Minibinder designs against the molybdopterin synthase catalytic subunit

The starting design is a 72-residue helical minibinder that lies against a eukaryotic molybdopterin synthase catalytic subunit through its first and third helices. Nothing here is measured: all structures and effects are predicted.

Target sequence: MEQEQQTQNYIKITAEPLDLLAINRLVQRDTAGAIVNFIGTTRDSFEGKQVESLEYEAYVPMAEKEMLKLCQHARSQWDLQGIAIFHRIELVPVGEASVIISVSSAHRADALQACTNLIDRLKETVPIWKKERYSDGTCSWKQNCPGCTKHKQQQ

Starting sequence: GEESEEFTEFDYKINRQLLETKQELRRGTISISIAREKFRNILKEIDEHPEEKTIHTEAGARFIEFILKSLQ

A model of the two together, with the target as the first chain:
Amino acid sequence: MEQEQQTQNYIKITAEPLDLLAINRLVQRDTAGAIVNFIGTTRDSFEGKQVESLEYEAYVPMAEKEMLKLCQHARSQWDLQGIAIFHRIELVPVGEASVIISVSSAHRADALQACTNLIDRLKETVPIWKKERYSDGTCSWKQNCPGCTKHKQQQ
Amino acid sequence: GEESEEFTEFDYKINRQLLETKQELRRGTISISIAREKFRNILKEIDEHPEEKTIHTEAGARFIEFILKSLQ
Repeated sequence: MEQEQQTQNYIKITAEPLDLLAINRLVQRDTAGAIVNFIGTTRDSFEGKQVESLEYEAYVPMAEKEMLKLCQHARSQWDLQGIAIFHRIELVPVGEASVIISVSSAHRADALQACTNLIDRLKETVPIWKKERYSDGTCSWKQNCPGCTKHKQQQ
Repeated sequence: GEESEEFTEFDYKINRQLLETKQELRRGTISISIAREKFRNILKEIDEHPEEKTIHTEAGARFIEFILKSLQ
């Protein structure tokens, strides 16, 4: 029990607001010299448009399995204790967190490097999709806004 | 608990296809139009294999439908 909590992974996809302090407590260890948190939040503007909110969806059971694989990979590269990956889905208002990754380790270098790897890999390999909603009623996928090509520009 | 048998090989195939398309679109190696067609083909493959239908394939299909709406 205690040994499992020492190196436990905590993975959750939820529509509820993310609670940083609760998540941080999950990864807290008496033996940890550092806890590193990445908090992805909704900003209020993008490319001159007011962002009203982000909407996320996930292939939830598969996303959770892929997140577990990311934790296992990180443990093969760094000496880590607790790892938490929490991602919010559905509507995430401006200023609220869409994702929190928290990592504890005896050494800050391991925690920092692992946290960076986890967020980069999460964005690349986990089936979560993001849609931005703007105050003018338009929306966009981040790389490209197909409806935003404003058919008149075409081309 | 242990959930190893909750995902079939078909579920993993669908996930690989959708992630591959997502990555190609993110990197800009395919157009939105091509990405939409690839996502529709994944839905068609799910529809063509009703014997593989589980709660997981339904979740995957709903996810792809969300993607398609976001790419309109």

The binder's Phe7, Tyr12 and Asn15 gather around target Met62, while the rest of helix 1 runs past target residues 124 to 129 and reaches Trp141. Helix 3 covers the target's strands, with binder Phe63, Phe66, Ile67, Ser70 and Leu71 around target Trp129. Each design is made from the running best and compared with it.

1. L19I+A59E. Binder Leu19 rests against target Thr125 and Pro127, and binder Ala59 against target Tyr59. Given these replacements, predicted binding rises, and this design becomes the running best. Ile19 adds target Val126 to its contacts, and Glu59 reaches target Pro61. A branched side chain may fit the loop more closely and a longer one may cover more surface, but their shares cannot be separated.

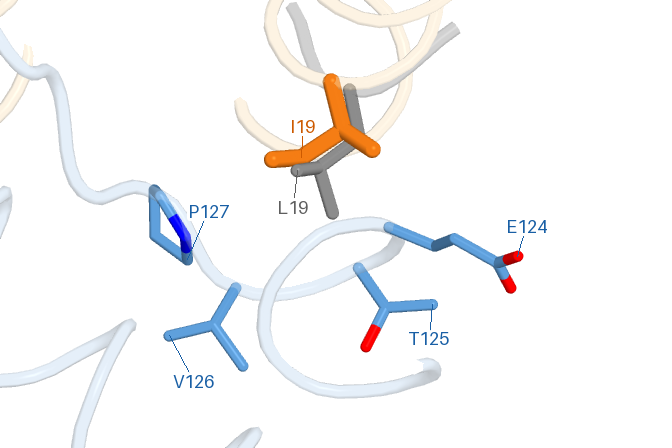
L19I beside target Glu124, Thr125, Val126 and Pro127, with the old side chain gray, the new one orange and target residues blue. The close-ups each come from a single predicted structure, whose polar contacts are dashed; a bond that most other predictions lack is treated as absent in the text.

2. R16E+G60E. Binder Arg16 has no lasting target contact, and Gly60 only grazes target Tyr59. Once both are replaced, the binder is predicted to bind more loosely. Glu16 stays clear of the target. Glu60 meets and hydrogen-bonds to Tyr59, but binder His56 loses its backbone hydrogen bond to that residue. A side chain at 60 may disturb the fit, though the charge reversal at 16 could also matter.

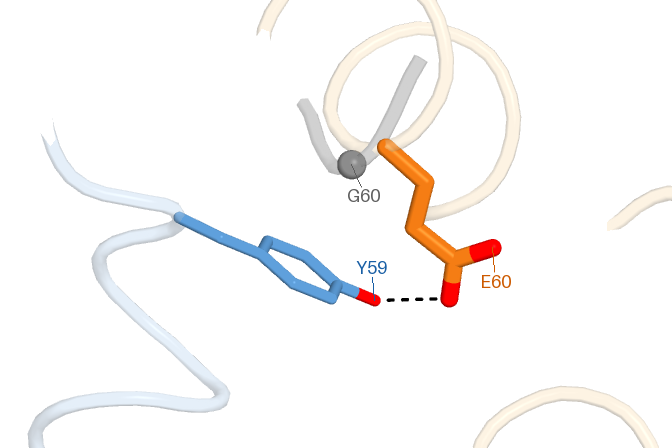
G60E beside target Tyr59.

3. N15Y+I32V. Binder Asn15 touches target Met62, while Ile32, in helix 2, brushes target Trp141. With this pair, the modelled hold on the target loosens greatly. Tyr15 spreads across target Tyr59, Met62, Glu66 and Pro127 and hydrogen-bonds to the Thr125 backbone; Val32 just skims target Asn144 and Cys145. The added contacts do not explain the loss.

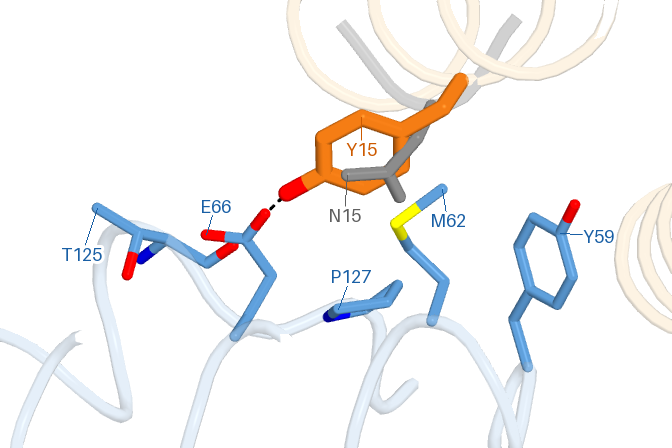
N15Y among target Tyr59, Met62, Glu66, Thr125 and Pro127.

4. H56N+G60E. Binder His56 lies against target Pro61 and makes a backbone hydrogen bond to target Tyr59, which Gly60 hardly reaches. In their presence, predicted binding appears diminished. Asn56 keeps the bond but leaves Pro61, and Glu60 leans on Tyr59. Binder Gln23 and Leu25 also lose their packing with target Glu124 and Trp141, respectively. Uncovering the proline is a plausible cost, although Glu60 may contribute.

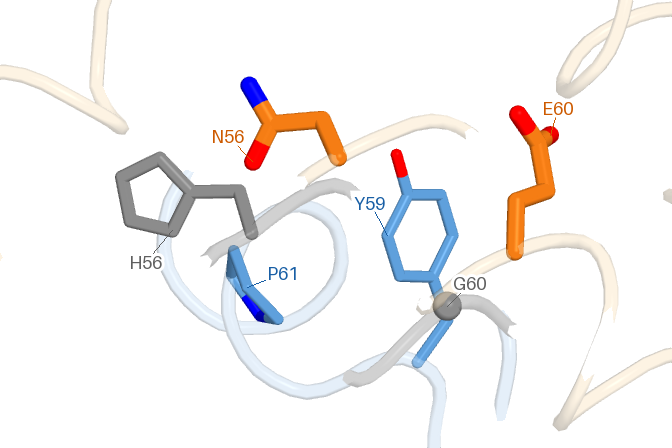
H56N+G60E beside target Tyr59 and Pro61.

5. N15Y. Binder Asn15, which touches target Met62, is now replaced alone. Binding afterwards is computed to be much weaker. Tyr15 covers the same broad patch as in design 3, with hydrogen bonds to target Glu66 and the Thr125 backbone. This replacement is therefore enough to cause a large loss without I32V. The ring may be too bulky to fit there without strain.

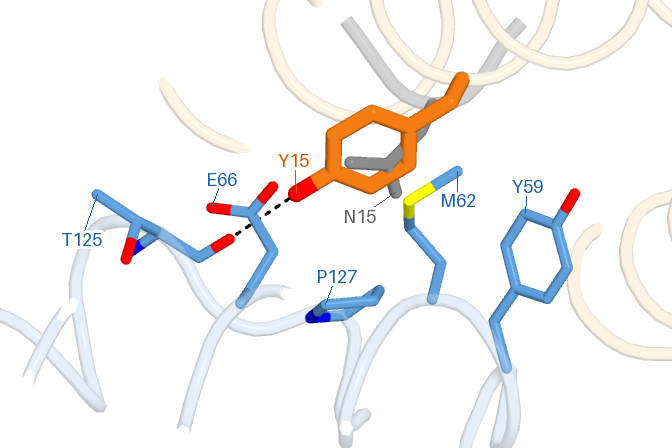
N15Y with target Tyr59, Met62, Glu66, Thr125 and Pro127.

6. H56F. Binder His56 contacts target Pro61 and hydrogen-bonds through its backbone to target Tyr59. The predicted change in binding is an increase, and H56F joins the running best. Phe56 preserves both interactions. A nonpolar aromatic ring probably suits the proline better than polar histidine does, which also fits the loss of that contact with asparagine.

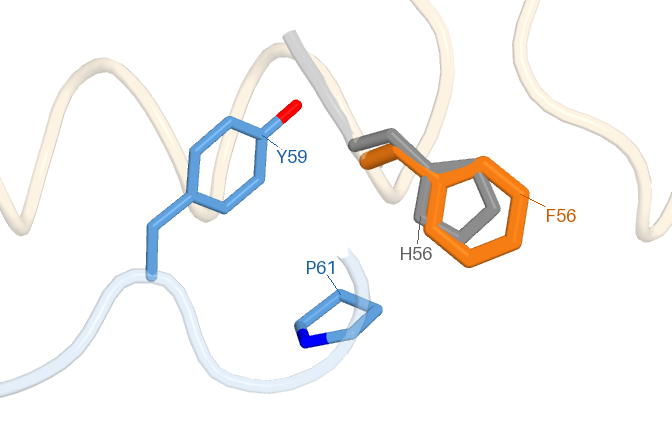
H56F next to target Tyr59 and Pro61.

7. Q23N+I55K. Binder Gln23 lies against target Glu124 and hydrogen-bonds to its backbone; Ile55 has no persistent target contact. Given this pair, predicted binding rises, and both are carried forward. The shorter Asn23 keeps the bond without the packing, Lys55 stays off the target, and binder Lys22 loses its bonds to the backbone of target Val126 and Ile128. The contacts do not account for the gain. A less flexible amide at 23 or a more water-friendly residue at 55 might help.

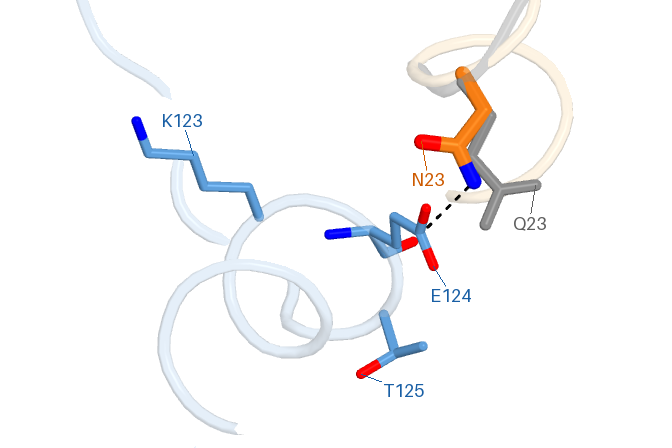
Q23N beside target Lys123, Glu124 and Thr125.

8. N15Y+G60E. Binder Asn15 meets target Met62, and Gly60 sits at the edge of target Tyr59. Once these replacements are made, the binder is expected to bind more loosely. Tyr15 again spans target Tyr59, Met62, Glu66 and Pro127 and bonds to the Thr125 backbone, while Glu60 presses on Tyr59. Crowding is a possible cause. The loss is smaller than with N15Y alone, but the running best has changed, so Glu60 cannot be credited with softening it.

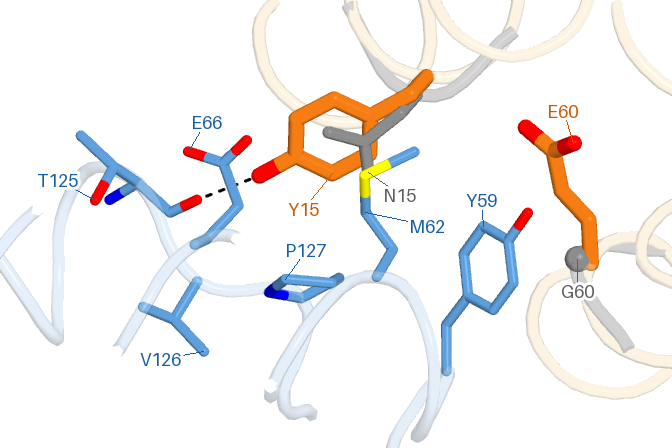
N15Y+G60E among target Tyr59, Met62, Glu66, Thr125, Val126 and Pro127.

9. F56N+G60E. Binder Phe56 covers target Pro61 and has a backbone hydrogen bond to target Tyr59, which Gly60 skims. With these replacements, the predicted hold loosens. As in design 4, Asn56 retains the bond and gives up Pro61, while Glu60 contacts Tyr59. This supports the value of a ring at 56, although the two effects remain entangled.

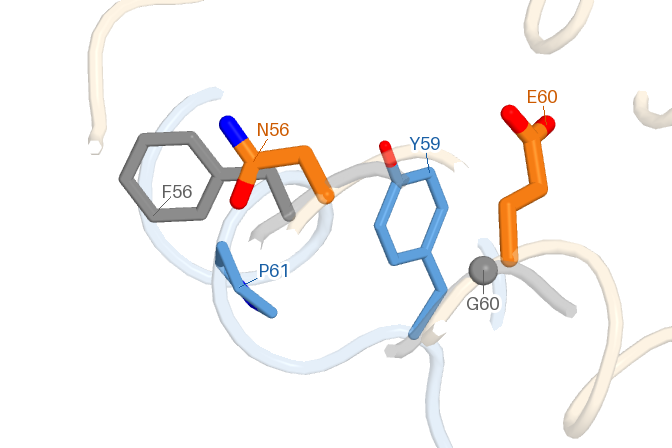
F56N+G60E beside target Tyr59 and Pro61.

10. D11V+I67Q. Binder Asp11 lightly touches target Tyr59 and Met62, and Ile67 sits against target Trp129. In the presence of this pair, modelled binding appears greatly diminished. Val11 remains marginal, while Gln67 keeps the Trp129 contact and adds a hydrogen bond to it. Burying a polar amide beside the indole may cost more than the bond returns, but losing Asp11 could equally be responsible.

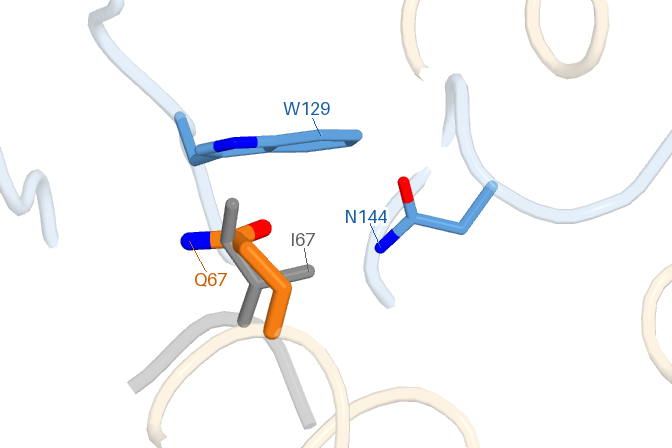
I67Q near target Trp129 and Asn144.

11. K22R+G60A. Binder Lys22 lies along target Trp129 and hydrogen-bonds to the backbone of target Lys123; Gly60 grazes target Tyr59. Predicted binding after these replacements is weaker. Arg22 adds bonds to the backbone of target Val126 and Ile128, and Ala60 has no stable contact. The binder shifts: its Glu5 and Leu18 pick up target Tyr59 and Trp129, respectively, but Phe56 loses its grip on Tyr59 and Pro61, and Tyr12 leaves target Lys65. Either larger side chain could drive this apparently costly movement.

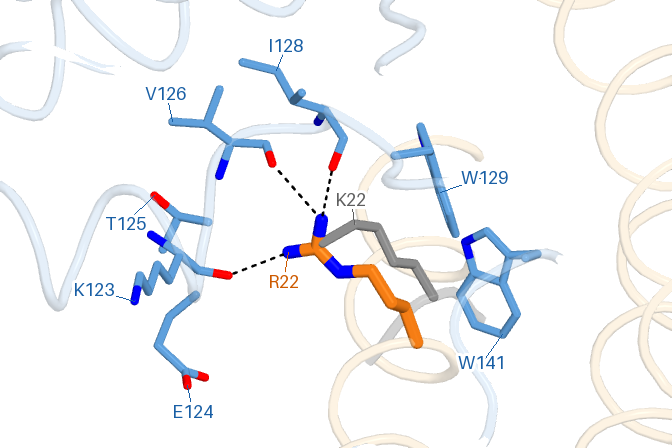
K22R among target Lys123, Glu124, Thr125, Val126, Ile128, Trp129 and Trp141.

12. N23E+F66I. Binder Asn23 hydrogen-bonds to the backbone of target Glu124, and Phe66 spans target Glu55, Glu57, Trp129 and Lys131. The computed change in binding is a decrease. Glu23 loses the bond and puts a negative charge near Glu124, while Ile66 reaches only Glu57. Binder Lys22 regains its bond to the target Ile128 backbone. Charge repulsion and poorer coverage of the strands are both likely costs.

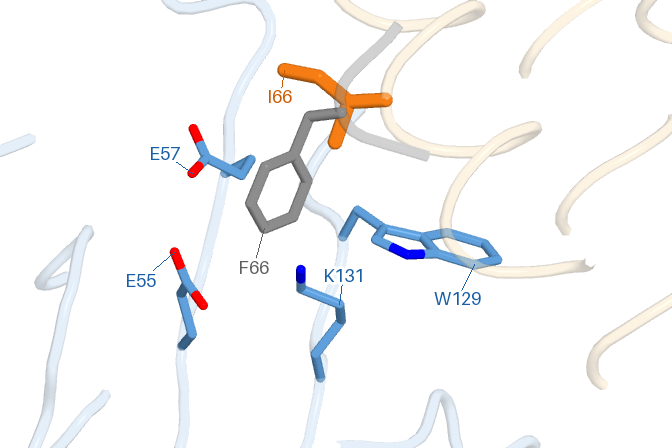
F66I with target Glu55, Glu57, Trp129 and Lys131.

13. F7W. Binder Phe7, in the loop before helix 1, nestles against target Pro61, Met62 and Lys65. Given this replacement, predicted binding drops sharply. Trp7 keeps those partners and adds target Tyr59. Further along, binder Arg26 meets target Trp141 and Arg27 forms a salt bridge with target Glu124. These gains leave the result unexplained; the larger indole may simply fit poorly.

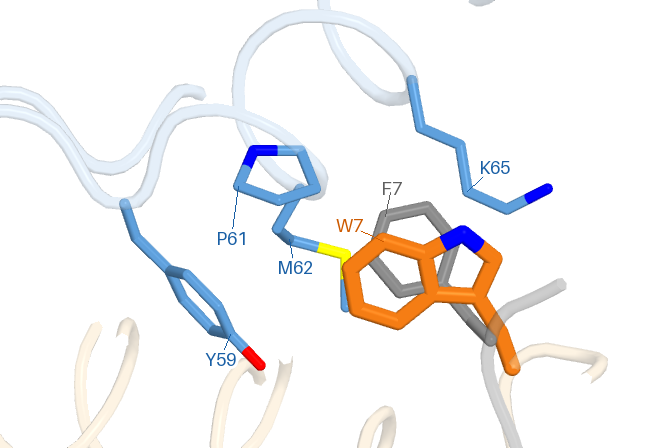
F7W against target Tyr59, Pro61, Met62 and Lys65.

14. R26Q+L71M. Binder Arg26 rests on target Gln143, and Leu71 bridges target Trp129 and Trp141. Once this variant is adopted, the binder is predicted to bind more loosely. Gln26 adds a hydrogen bond to the Gln143 backbone and touches target Asn144, but Met71 keeps only Trp141. Branched leucine may fill the space between the tryptophans better than methionine, though removing the arginine's charge may also count.

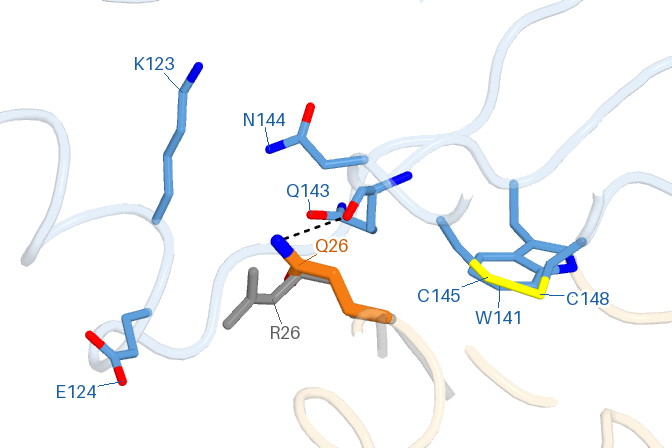
R26Q near target Lys123, Glu124, Trp141, Gln143, Asn144, Cys145 and Cys148.

15. F63L+F66N. Binder Phe63 contacts target Glu57, Ala58, Tyr59, Pro127, Ile128 and Trp129, and Phe66 covers target Glu55, Glu57, Trp129 and Lys131. With both replaced, the modelled hold loosens greatly. Leu63 retains only Glu57 and Trp129, and Asn66 scarcely reaches Glu57. The binder shifts, making new contacts elsewhere but pulling its Leu25 off target Trp141 and its Phe56 off target Pro61. Together, the two rings probably anchor helix 3.

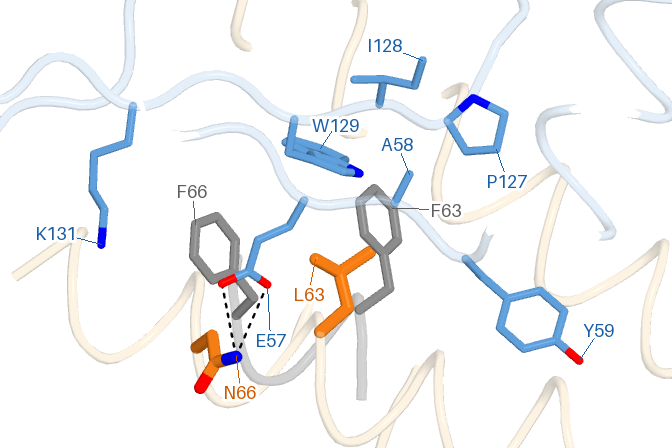
F63L+F66N over target Glu57, Ala58, Tyr59, Pro127, Ile128, Trp129 and Lys131.

16. D11G. Binder Asp11 makes only glancing contact with target Tyr59 and Met62. In the presence of glycine, predicted binding appears greatly diminished. Gly11 is just as peripheral, and binder Phe39 gains contact with target Trp129, so the contacts offer no explanation. Glycine and valine both remove a charge and tend to weaken helices, so Asp11 may support helix 1. This also cautions against blaming design 10 on I67Q alone.

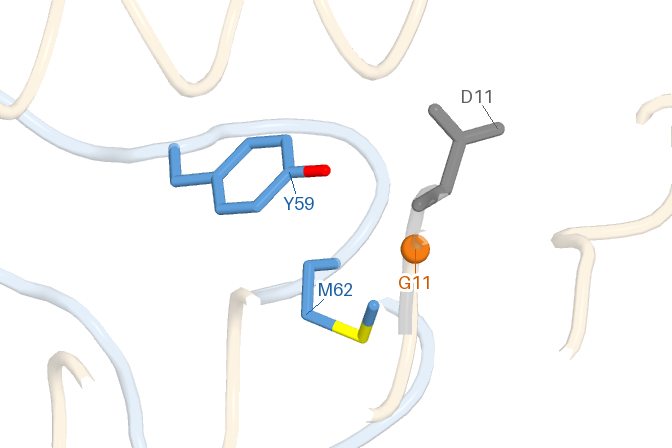
D11G near target Tyr59 and Met62.

The overall best is design 7, carrying L19I+Q23N+I55K+H56F+A59E. It is predicted to bind far better than the starting design, and its interface is modelled with confidence.

Final sequence: GEESEEFTEFDYKINRQLIETKNELRRGTISISIAREKFRNILKEIDEHPEEKTKFTEEGARFIEFILKSLQ

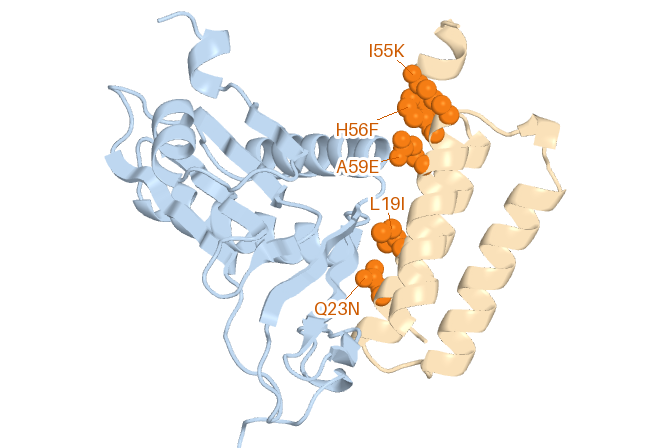
The whole final complex, with the target pale blue, the binder pale orange and side chains that differ from the start as orange spheres.

The predictions favor a binder that covers target Trp129 and the neighboring strands with aromatic rings at 63 and 66, backed by branched hydrophobic residues at 67 and 71 and a hydrogen bond from Ser70. Around target Pro61 and Met62, they favor phenylalanine at 7 and 56, a compact Asn15 and retention of Asp11, with Tyr12 completing the patch. Along target residues 123 to 127, the best arrangement is binder Ile19, Lys22 and a neutral amide at 23, the last two bonding to the target's backbone. Binder Glu59 reaches target Tyr59 and Pro61, although its benefit, like those of Ile19, Asn23 and Lys55, is seen only in a pair.

The clearest predicted things to avoid are tryptophan at 7, tyrosine at 15 and glycine at 11. Evidence from paired replacements also argues against any side chain at 60, an acid beside target Glu124, and smaller residues at 56, 63 or 66. Extra contacts alone are a poor guide to predicted binding on this target.